# Mutating an antibody Fv against Helicobacter holo-[acyl-carrier-protein] synthase

The target was Helicobacter holo-[acyl-carrier-protein] synthase, the enzyme that attaches phosphopantetheine to acyl carrier protein. The site was a largely helical surface, with adjoining strands and a loop, that mixed charged and hydrophobic side chains.

Target sequence: MEIGVDIVSIFRIKKILDKHADAFLKKFLSLEEIALTKYNPQTIAGFWAAKEACSKALGVGIGKHLSFLDIQLTKNHNNAPLITLINNKMEYFEIKNLKVSITHETEFAIAVVIAQ

Starting Fv: VH: QVQLQQSGPRLVRPSQTLSLTCAISGDSASNDLYTYSWIRQSPSRGLEWLGRTVYMGIRFDDYAVSVKSRITVNPDTSRNQFTLQLNSVTPEDTALYYCARVNDGLRPSEPPKEYWGQGTLVTVSS VL: QSALTQPASVSGSPGQSITISCTGTSSNIGNYDEVSWYQQHPDKAPKVLLYEVSKRLSGVSSRFSGSKSGNTASLTISGLQAEDQADYHCSSGAPNNQLVFGGGTKLTVL

Every structure and binding outcome described here was computed, and none was measured. Numbering runs sequentially along each chain, with antibody residues marked VH or VL. Each step was compared with the parent sequence, meaning the best design up to that point.

In the starting model, CDR-H2 lay against target Ile16, His20, Phe24, Lys27, Trp48 and Phe68, while CDR-H3 reached target Ser9, Phe11, Arg12, Lys15, Glu107 and Phe108. CDR-H1 also met target Arg12, and VL touched target Lys19.

## 1. VH Pro108→Met

The predicted verdict on VH Pro108→Met was essentially unchanged binding. This CDR-H3 proline rested against target Phe11, and methionine did the same, apparently an even trade between nonpolar side chains. The parent sequence kept proline.

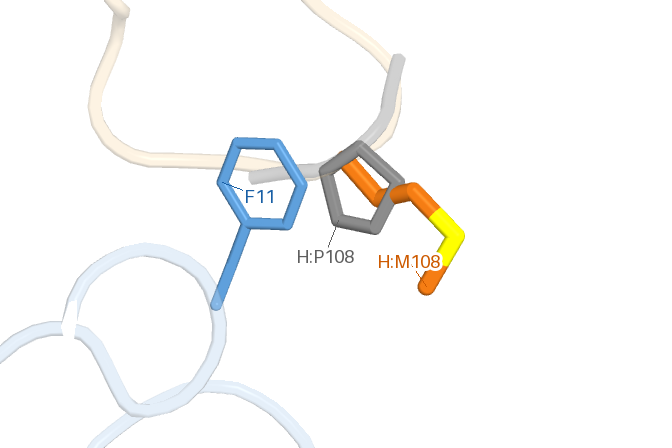
VH Pro108→Met beside target Phe11, with the old side chain gray, the new one orange and target residues blue. Only one of the repeated predictions is pictured each time, with dashes for its possible hydrogen bonds; the text follows the consensus of the predictions, so the two can differ.

## 2. VH Arg107→Glu

Modeling suggested that, upon VH Arg107→Glu, the binder lost much of its affinity. The CDR-H3 arginine had packed against target Glu107 and Phe108, forming a salt bridge with the former. The variant could not be placed reliably, plausibly because two negative charges would have faced each other. Arginine stayed.

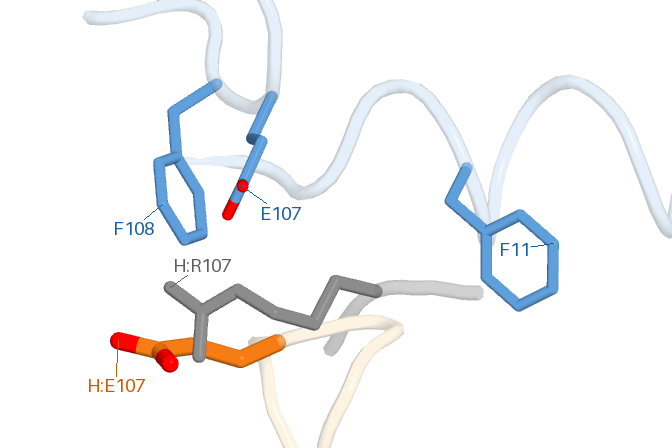
VH Arg107→Glu with target Phe11, Glu107 and Phe108.

## 3. VH Arg107→Asp

The VH Arg107→Asp variant, set against the parent sequence, was predicted to be a far weaker binder. Again no dependable arrangement emerged, and the mutation was dropped. Shortening the acid apparently did not relieve the conflict with target Glu107.

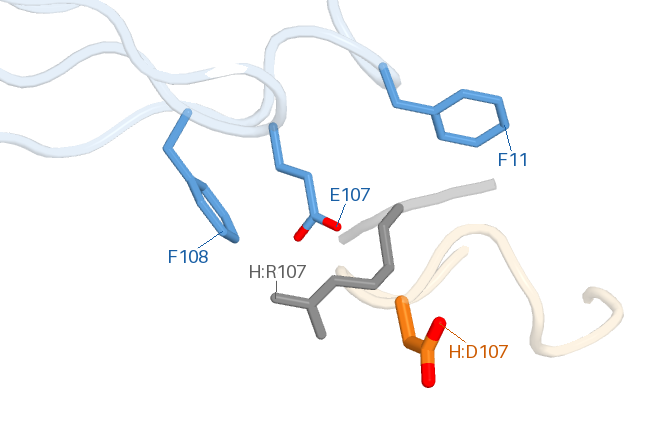
VH Arg107→Asp with target Phe11, Glu107 and Phe108.

## 4. VH Val54→Asp

The computed effect of VH Val54→Asp on binding was an improvement. This CDR-H2 valine had made no consistent target contact. Aspartate lay against target Lys19, formed a salt bridge with it and hydrogen-bonded to target His20.

These gains seemingly outweighed two losses: the salt bridge from VL Glu34 to target Lys19, and the packing of VH Arg107 against target Phe108. The mutation entered the parent sequence.

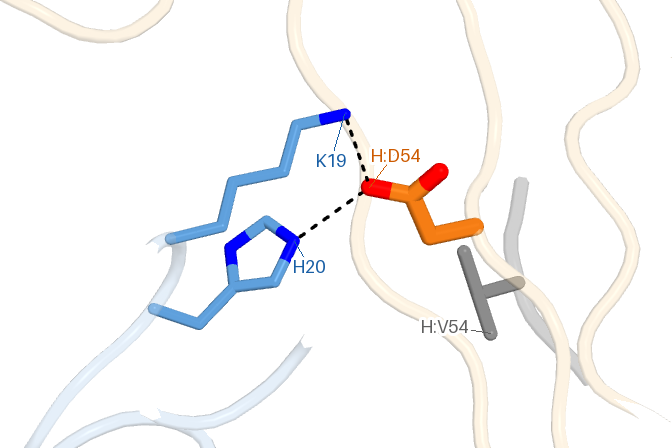
VH Val54→Asp with target Lys19 and His20.

## 5. VH Met56→Phe

When introduced into this binder, VH Met56→Phe had little effect on predicted binding. The CDR-H2 methionine touched target Ile16 and Trp48, and the aromatic ring additionally reached target Val8 and Ile13. Wider hydrophobic contact brought no evident benefit, so methionine stayed.

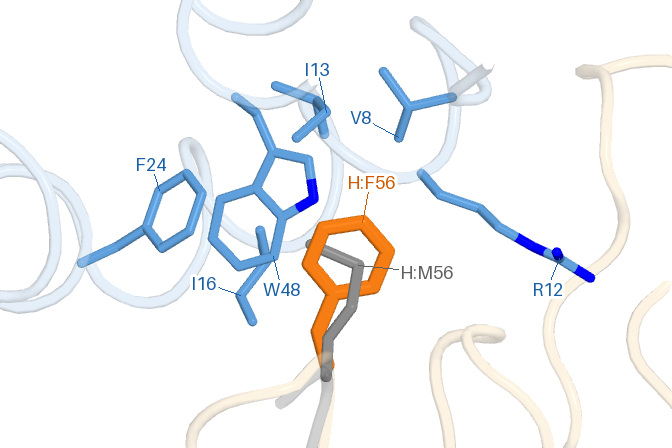
VH Met56→Phe with target Val8, Ile13, Ile16 and Trp48.

## 6. VH Arg52→Asp

For VH Arg52→Asp, the modeled verdict was roughly unchanged binding. In CDR-H2, arginine had pressed a positive charge close to target Lys19. Aspartate made a salt bridge instead, and VL Asn97 gained packing against the same lysine. The contacts did not explain why this better charge match failed to help. Arginine was retained.

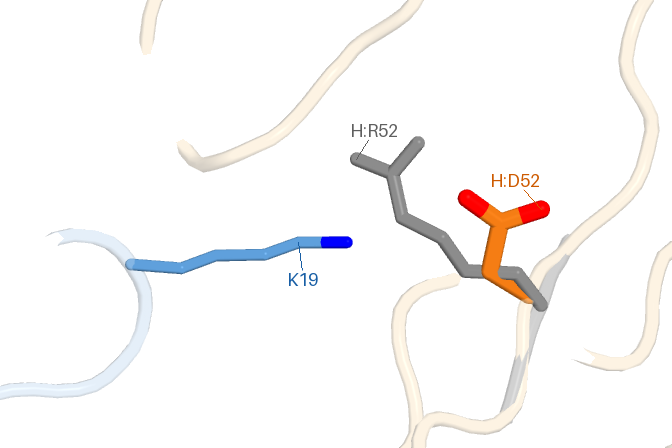
VH Arg52→Asp with target Lys19.

## 7. VH Pro108→Ala

Modeling suggested that VH Pro108→Ala cost the binder affinity. The Fv shifted, and alanine traded proline's contact with target Phe11 for packing against target Ile7 and Phe108, plus a main-chain hydrogen bond with that isoleucine. Several CDR-H2 contacts changed too. Alanine may have been too small to hold the loop against target Phe11, and it was not kept.

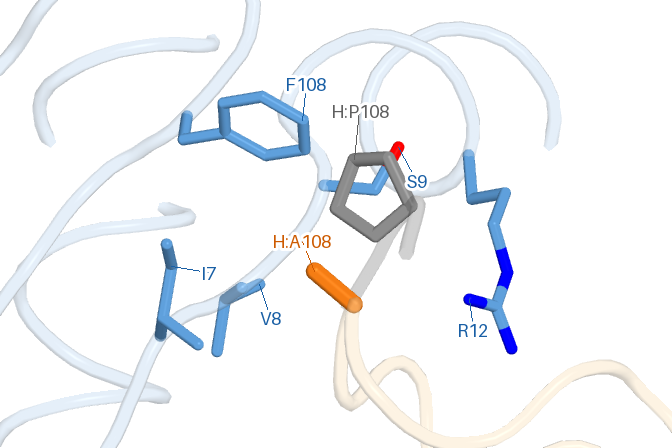
VH Pro108→Ala with target Ile7, Val8, Ser9, Arg12 and Phe108, the old binder overlaid on the new pose.

## 8. VH Arg107→Val

Set against the parent sequence, the VH Arg107→Val variant was predicted to bind about equally well. Valine gave up the salt bridge but touched both target Glu107 and Phe108. This suggested that the acids in steps 2 and 3 had suffered more from their negative charge than from the missing bridge. Arginine remained.

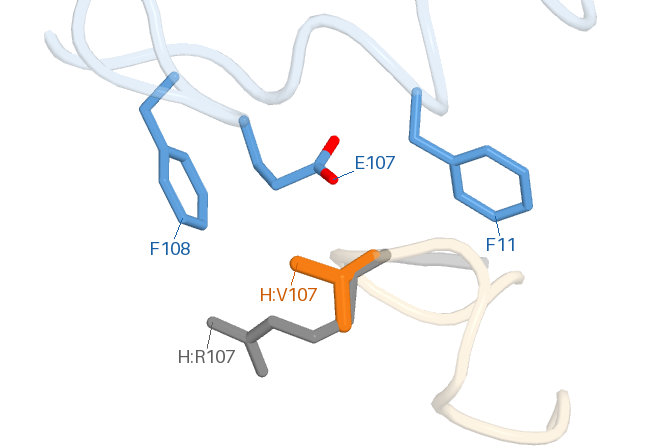
VH Arg107→Val with target Phe11, Glu107 and Phe108.

## 9. VH Gly105→Leu

The effect of VH Gly105→Leu on predicted binding was a large reduction. This CDR-H3 position kept its backbone hydrogen bond to target Arg12. Elsewhere some packing was gained, but VH Asp54 no longer packed against target Lys19, nor VH Arg107 against target Glu107. The loop may have needed glycine's small size or backbone freedom. Glycine stayed.

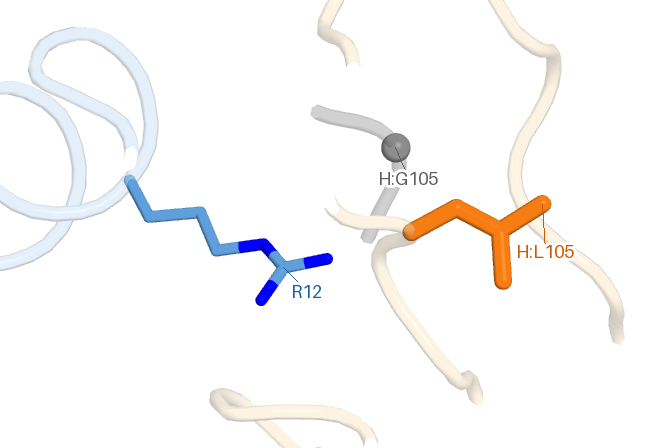
VH Gly105→Leu with target Arg12.

## 10. VH Asp54→Glu

Introducing VH Asp54→Glu impaired modeled binding. Glutamate reproduced aspartate's contacts with target Lys19 and His20, while packing against that lysine was lost by VH Arg52 and gained by VL Asn97. The contacts offered no clear cause, though the longer side chain may have been harder to hold in position. Aspartate was kept.

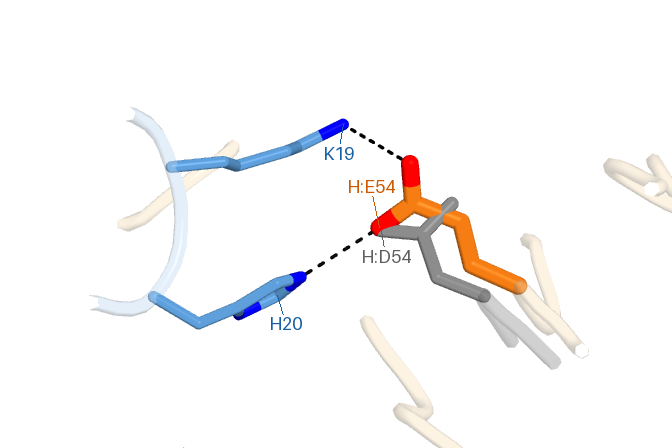
VH Asp54→Glu with target Lys19 and His20.

## 11. VH Ile58→Lys

The computed verdict on VH Ile58→Lys was sharply reduced binding. This CDR-H2 isoleucine had nestled among target Phe24, Lys27, Trp48 and Phe68, whereas the variant had no trustworthy placement. A positive charge was probably ill suited to an aromatic patch already bordered by a lysine. Isoleucine remained.

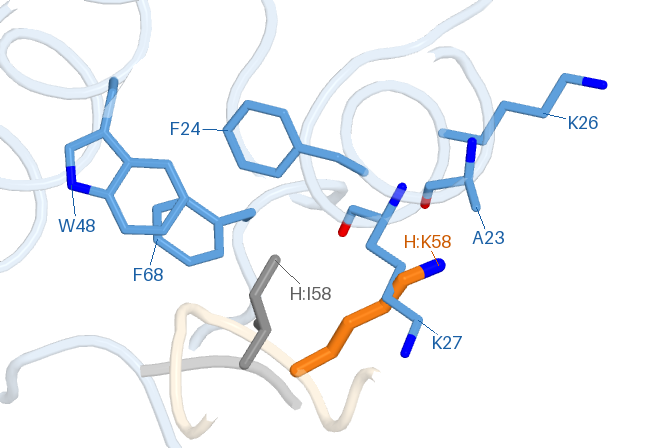
VH Ile58→Lys with target Phe24, Lys27, Trp48 and Phe68, the variant overlaid on the earlier design's pose.

## 12. VH Gly105→Lys

Upon VH Gly105→Lys, modeling suggested a large loss of affinity. The backbone hydrogen bond to target Arg12 again survived, and only the packing of VH Arg52 against target Lys19 disappeared, which hardly explained the drop. With leucine and lysine both faring badly, a constraint on space or loop shape seemed likelier than one on polarity. Glycine was retained.

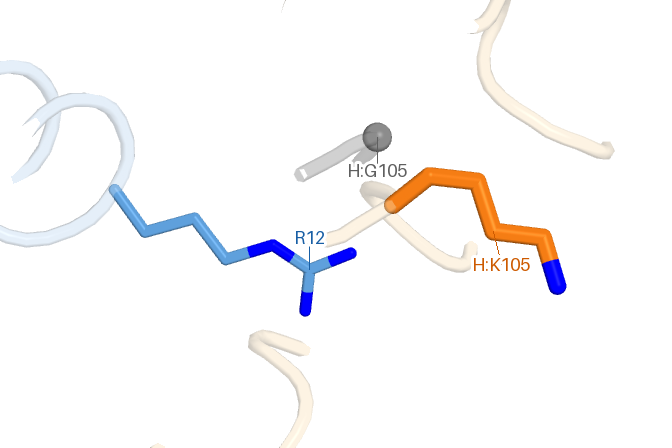
VH Gly105→Lys with target Arg12.

## 13. VH Pro108→Tyr

The VH Pro108→Tyr variant was a weaker predicted binder than the parent sequence. Tyrosine still touched target Phe11, so no lost contact accounted for the result. Since flexible methionine had been tolerated, the bulky, rigid ring may have fitted less comfortably. Proline stayed.

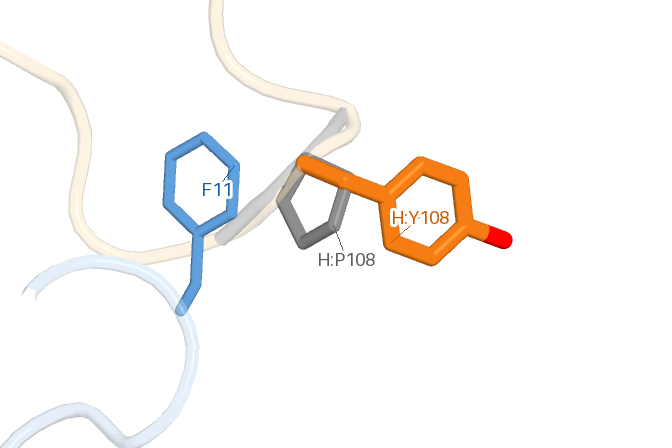
VH Pro108→Tyr with target Phe11.

## 14. VH Asp104→Glu

Judged against the parent sequence, the effect of VH Asp104→Glu was an improvement in predicted binding. Glutamate preserved this CDR-H3 position's backbone hydrogen bond to target Arg12 and its packing and salt bridge with target Lys15. It added packing against target Phe11 and Arg12, plausibly through its longer reach.

VL Glu52 also gained a salt bridge with target Lys15, while VH Met56 met target Ile13 and VL Asn97 packed against target Lys19. The mutation was carried forward.

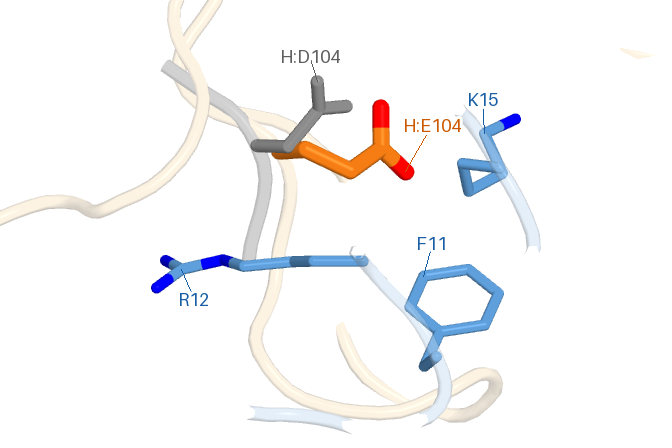
VH Asp104→Glu with target Phe11, Arg12 and Lys15.

## 15. VH Asn103→Arg

When introduced into this binder, VH Asn103→Arg improved computed binding. The CDR-H3 asparagine had lacked a stable target contact. Arginine sat near target Arg12, where like charges would ordinarily repel, so its own contact did not explain the gain. VH Leu33 picked up packing against target Ile16, making an indirect effect possible. The mutation joined the parent sequence.

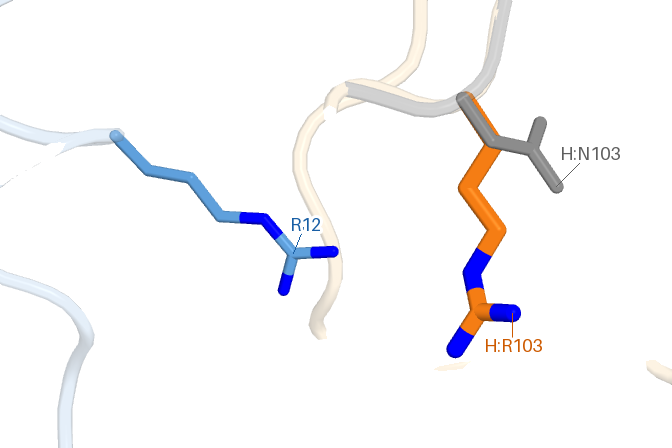
VH Asn103→Arg with target Arg12.

## 16. VH Phe60→Asn

The predicted verdict on VH Phe60→Asn was greatly reduced binding. This CDR-H2 ring had spanned target Ile16, His20, Phe24 and Lys27, and without it the position of the Fv became uncertain. A small polar amide presumably could not cover the same surface. Phenylalanine was kept.

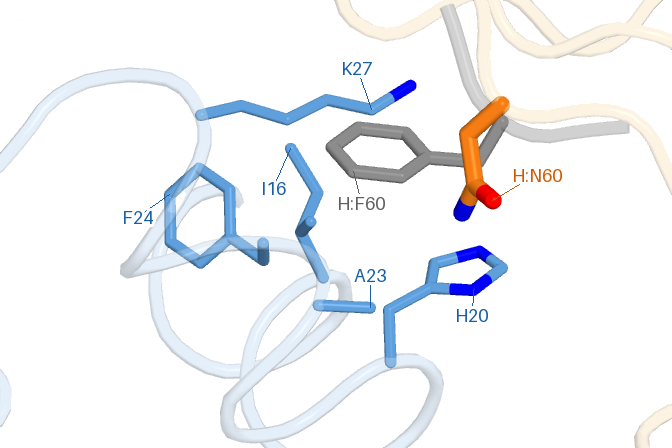
VH Phe60→Asn with target Ile16, His20, Ala23, Phe24 and Lys27, the variant overlaid on the earlier design's pose.

## 17. VH Ile58→Tyr

Modeling suggested that affinity fell steeply upon VH Ile58→Tyr. Tyrosine touched only target Ala23, in place of target Phe24, Lys27, Trp48 and Phe68. VH Met56 lost contact with target Ile16, and the hydrogen bonds from VH Arg59 to target Lys27 and from VL Asn97 to target Lys19 disappeared. The ring was probably too large or too polar for the space, and isoleucine stayed.

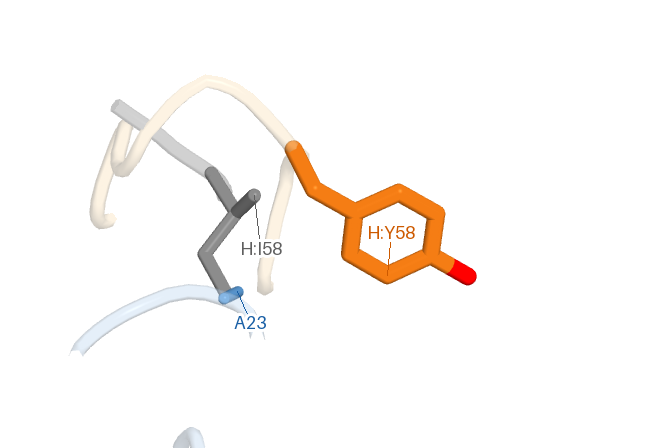
VH Ile58→Tyr with target Ala23, the old binder overlaid on the new pose.

## The resulting design

The best design carried VH Val54→Asp, Asp104→Glu and Asn103→Arg. It was predicted to bind far better than the starting Fv, with a confidently modeled interface.

Final Fv: VH: QVQLQQSGPRLVRPSQTLSLTCAISGDSASNDLYTYSWIRQSPSRGLEWLGRTDYMGIRFDDYAVSVKSRITVNPDTSRNQFTLQLNSVTPEDTALYYCARVREGLRPSEPPKEYWGQGTLVTVSS VL: QSALTQPASVSGSPGQSITISCTGTSSNIGNYDEVSWYQQHPDKAPKVLLYEVSKRLSGVSSRFSGSKSGNTASLTISGLQAEDQADYHCSSGAPNNQLVFGGGTKLTVL

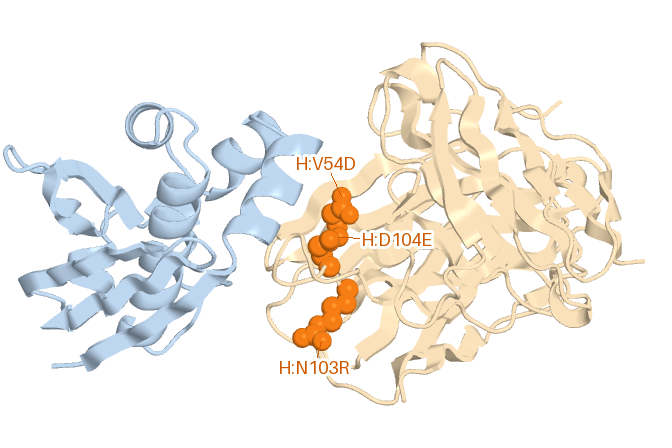
The whole final complex, with the target pale blue, the binder pale orange and side chains that differ from the start as orange spheres.

## What this target wants from a binder

The predictions favored a hydrophobic CDR-H2 face, with VH Ile58 and Phe60 covering the patch around target Ile16, Phe24, Trp48 and Phe68. Methionine and phenylalanine served about equally at VH position 56.

They also favored acids of suitable length near the target's lysines. Aspartate suited VH position 54, beside target Lys19 and His20, whereas glutamate suited VH position 104. In the final model that glutamate packed against target Phe11 and Lys15, with VL Glu52 supplying the salt bridge to the lysine. Charge matching alone was an incomplete guide, since arginine helped at VH position 103 and aspartate added nothing at VH position 52.

Along CDR-H3, the models preferred glycine at VH position 105, arginine or valine at 107, and proline or methionine at 108. Alanine or tyrosine at 108 weakened predicted binding, as did glutamate at 54. The VH changes most strongly disfavored were acids at 107, leucine or lysine at 105, lysine or tyrosine at 58, and asparagine at 60.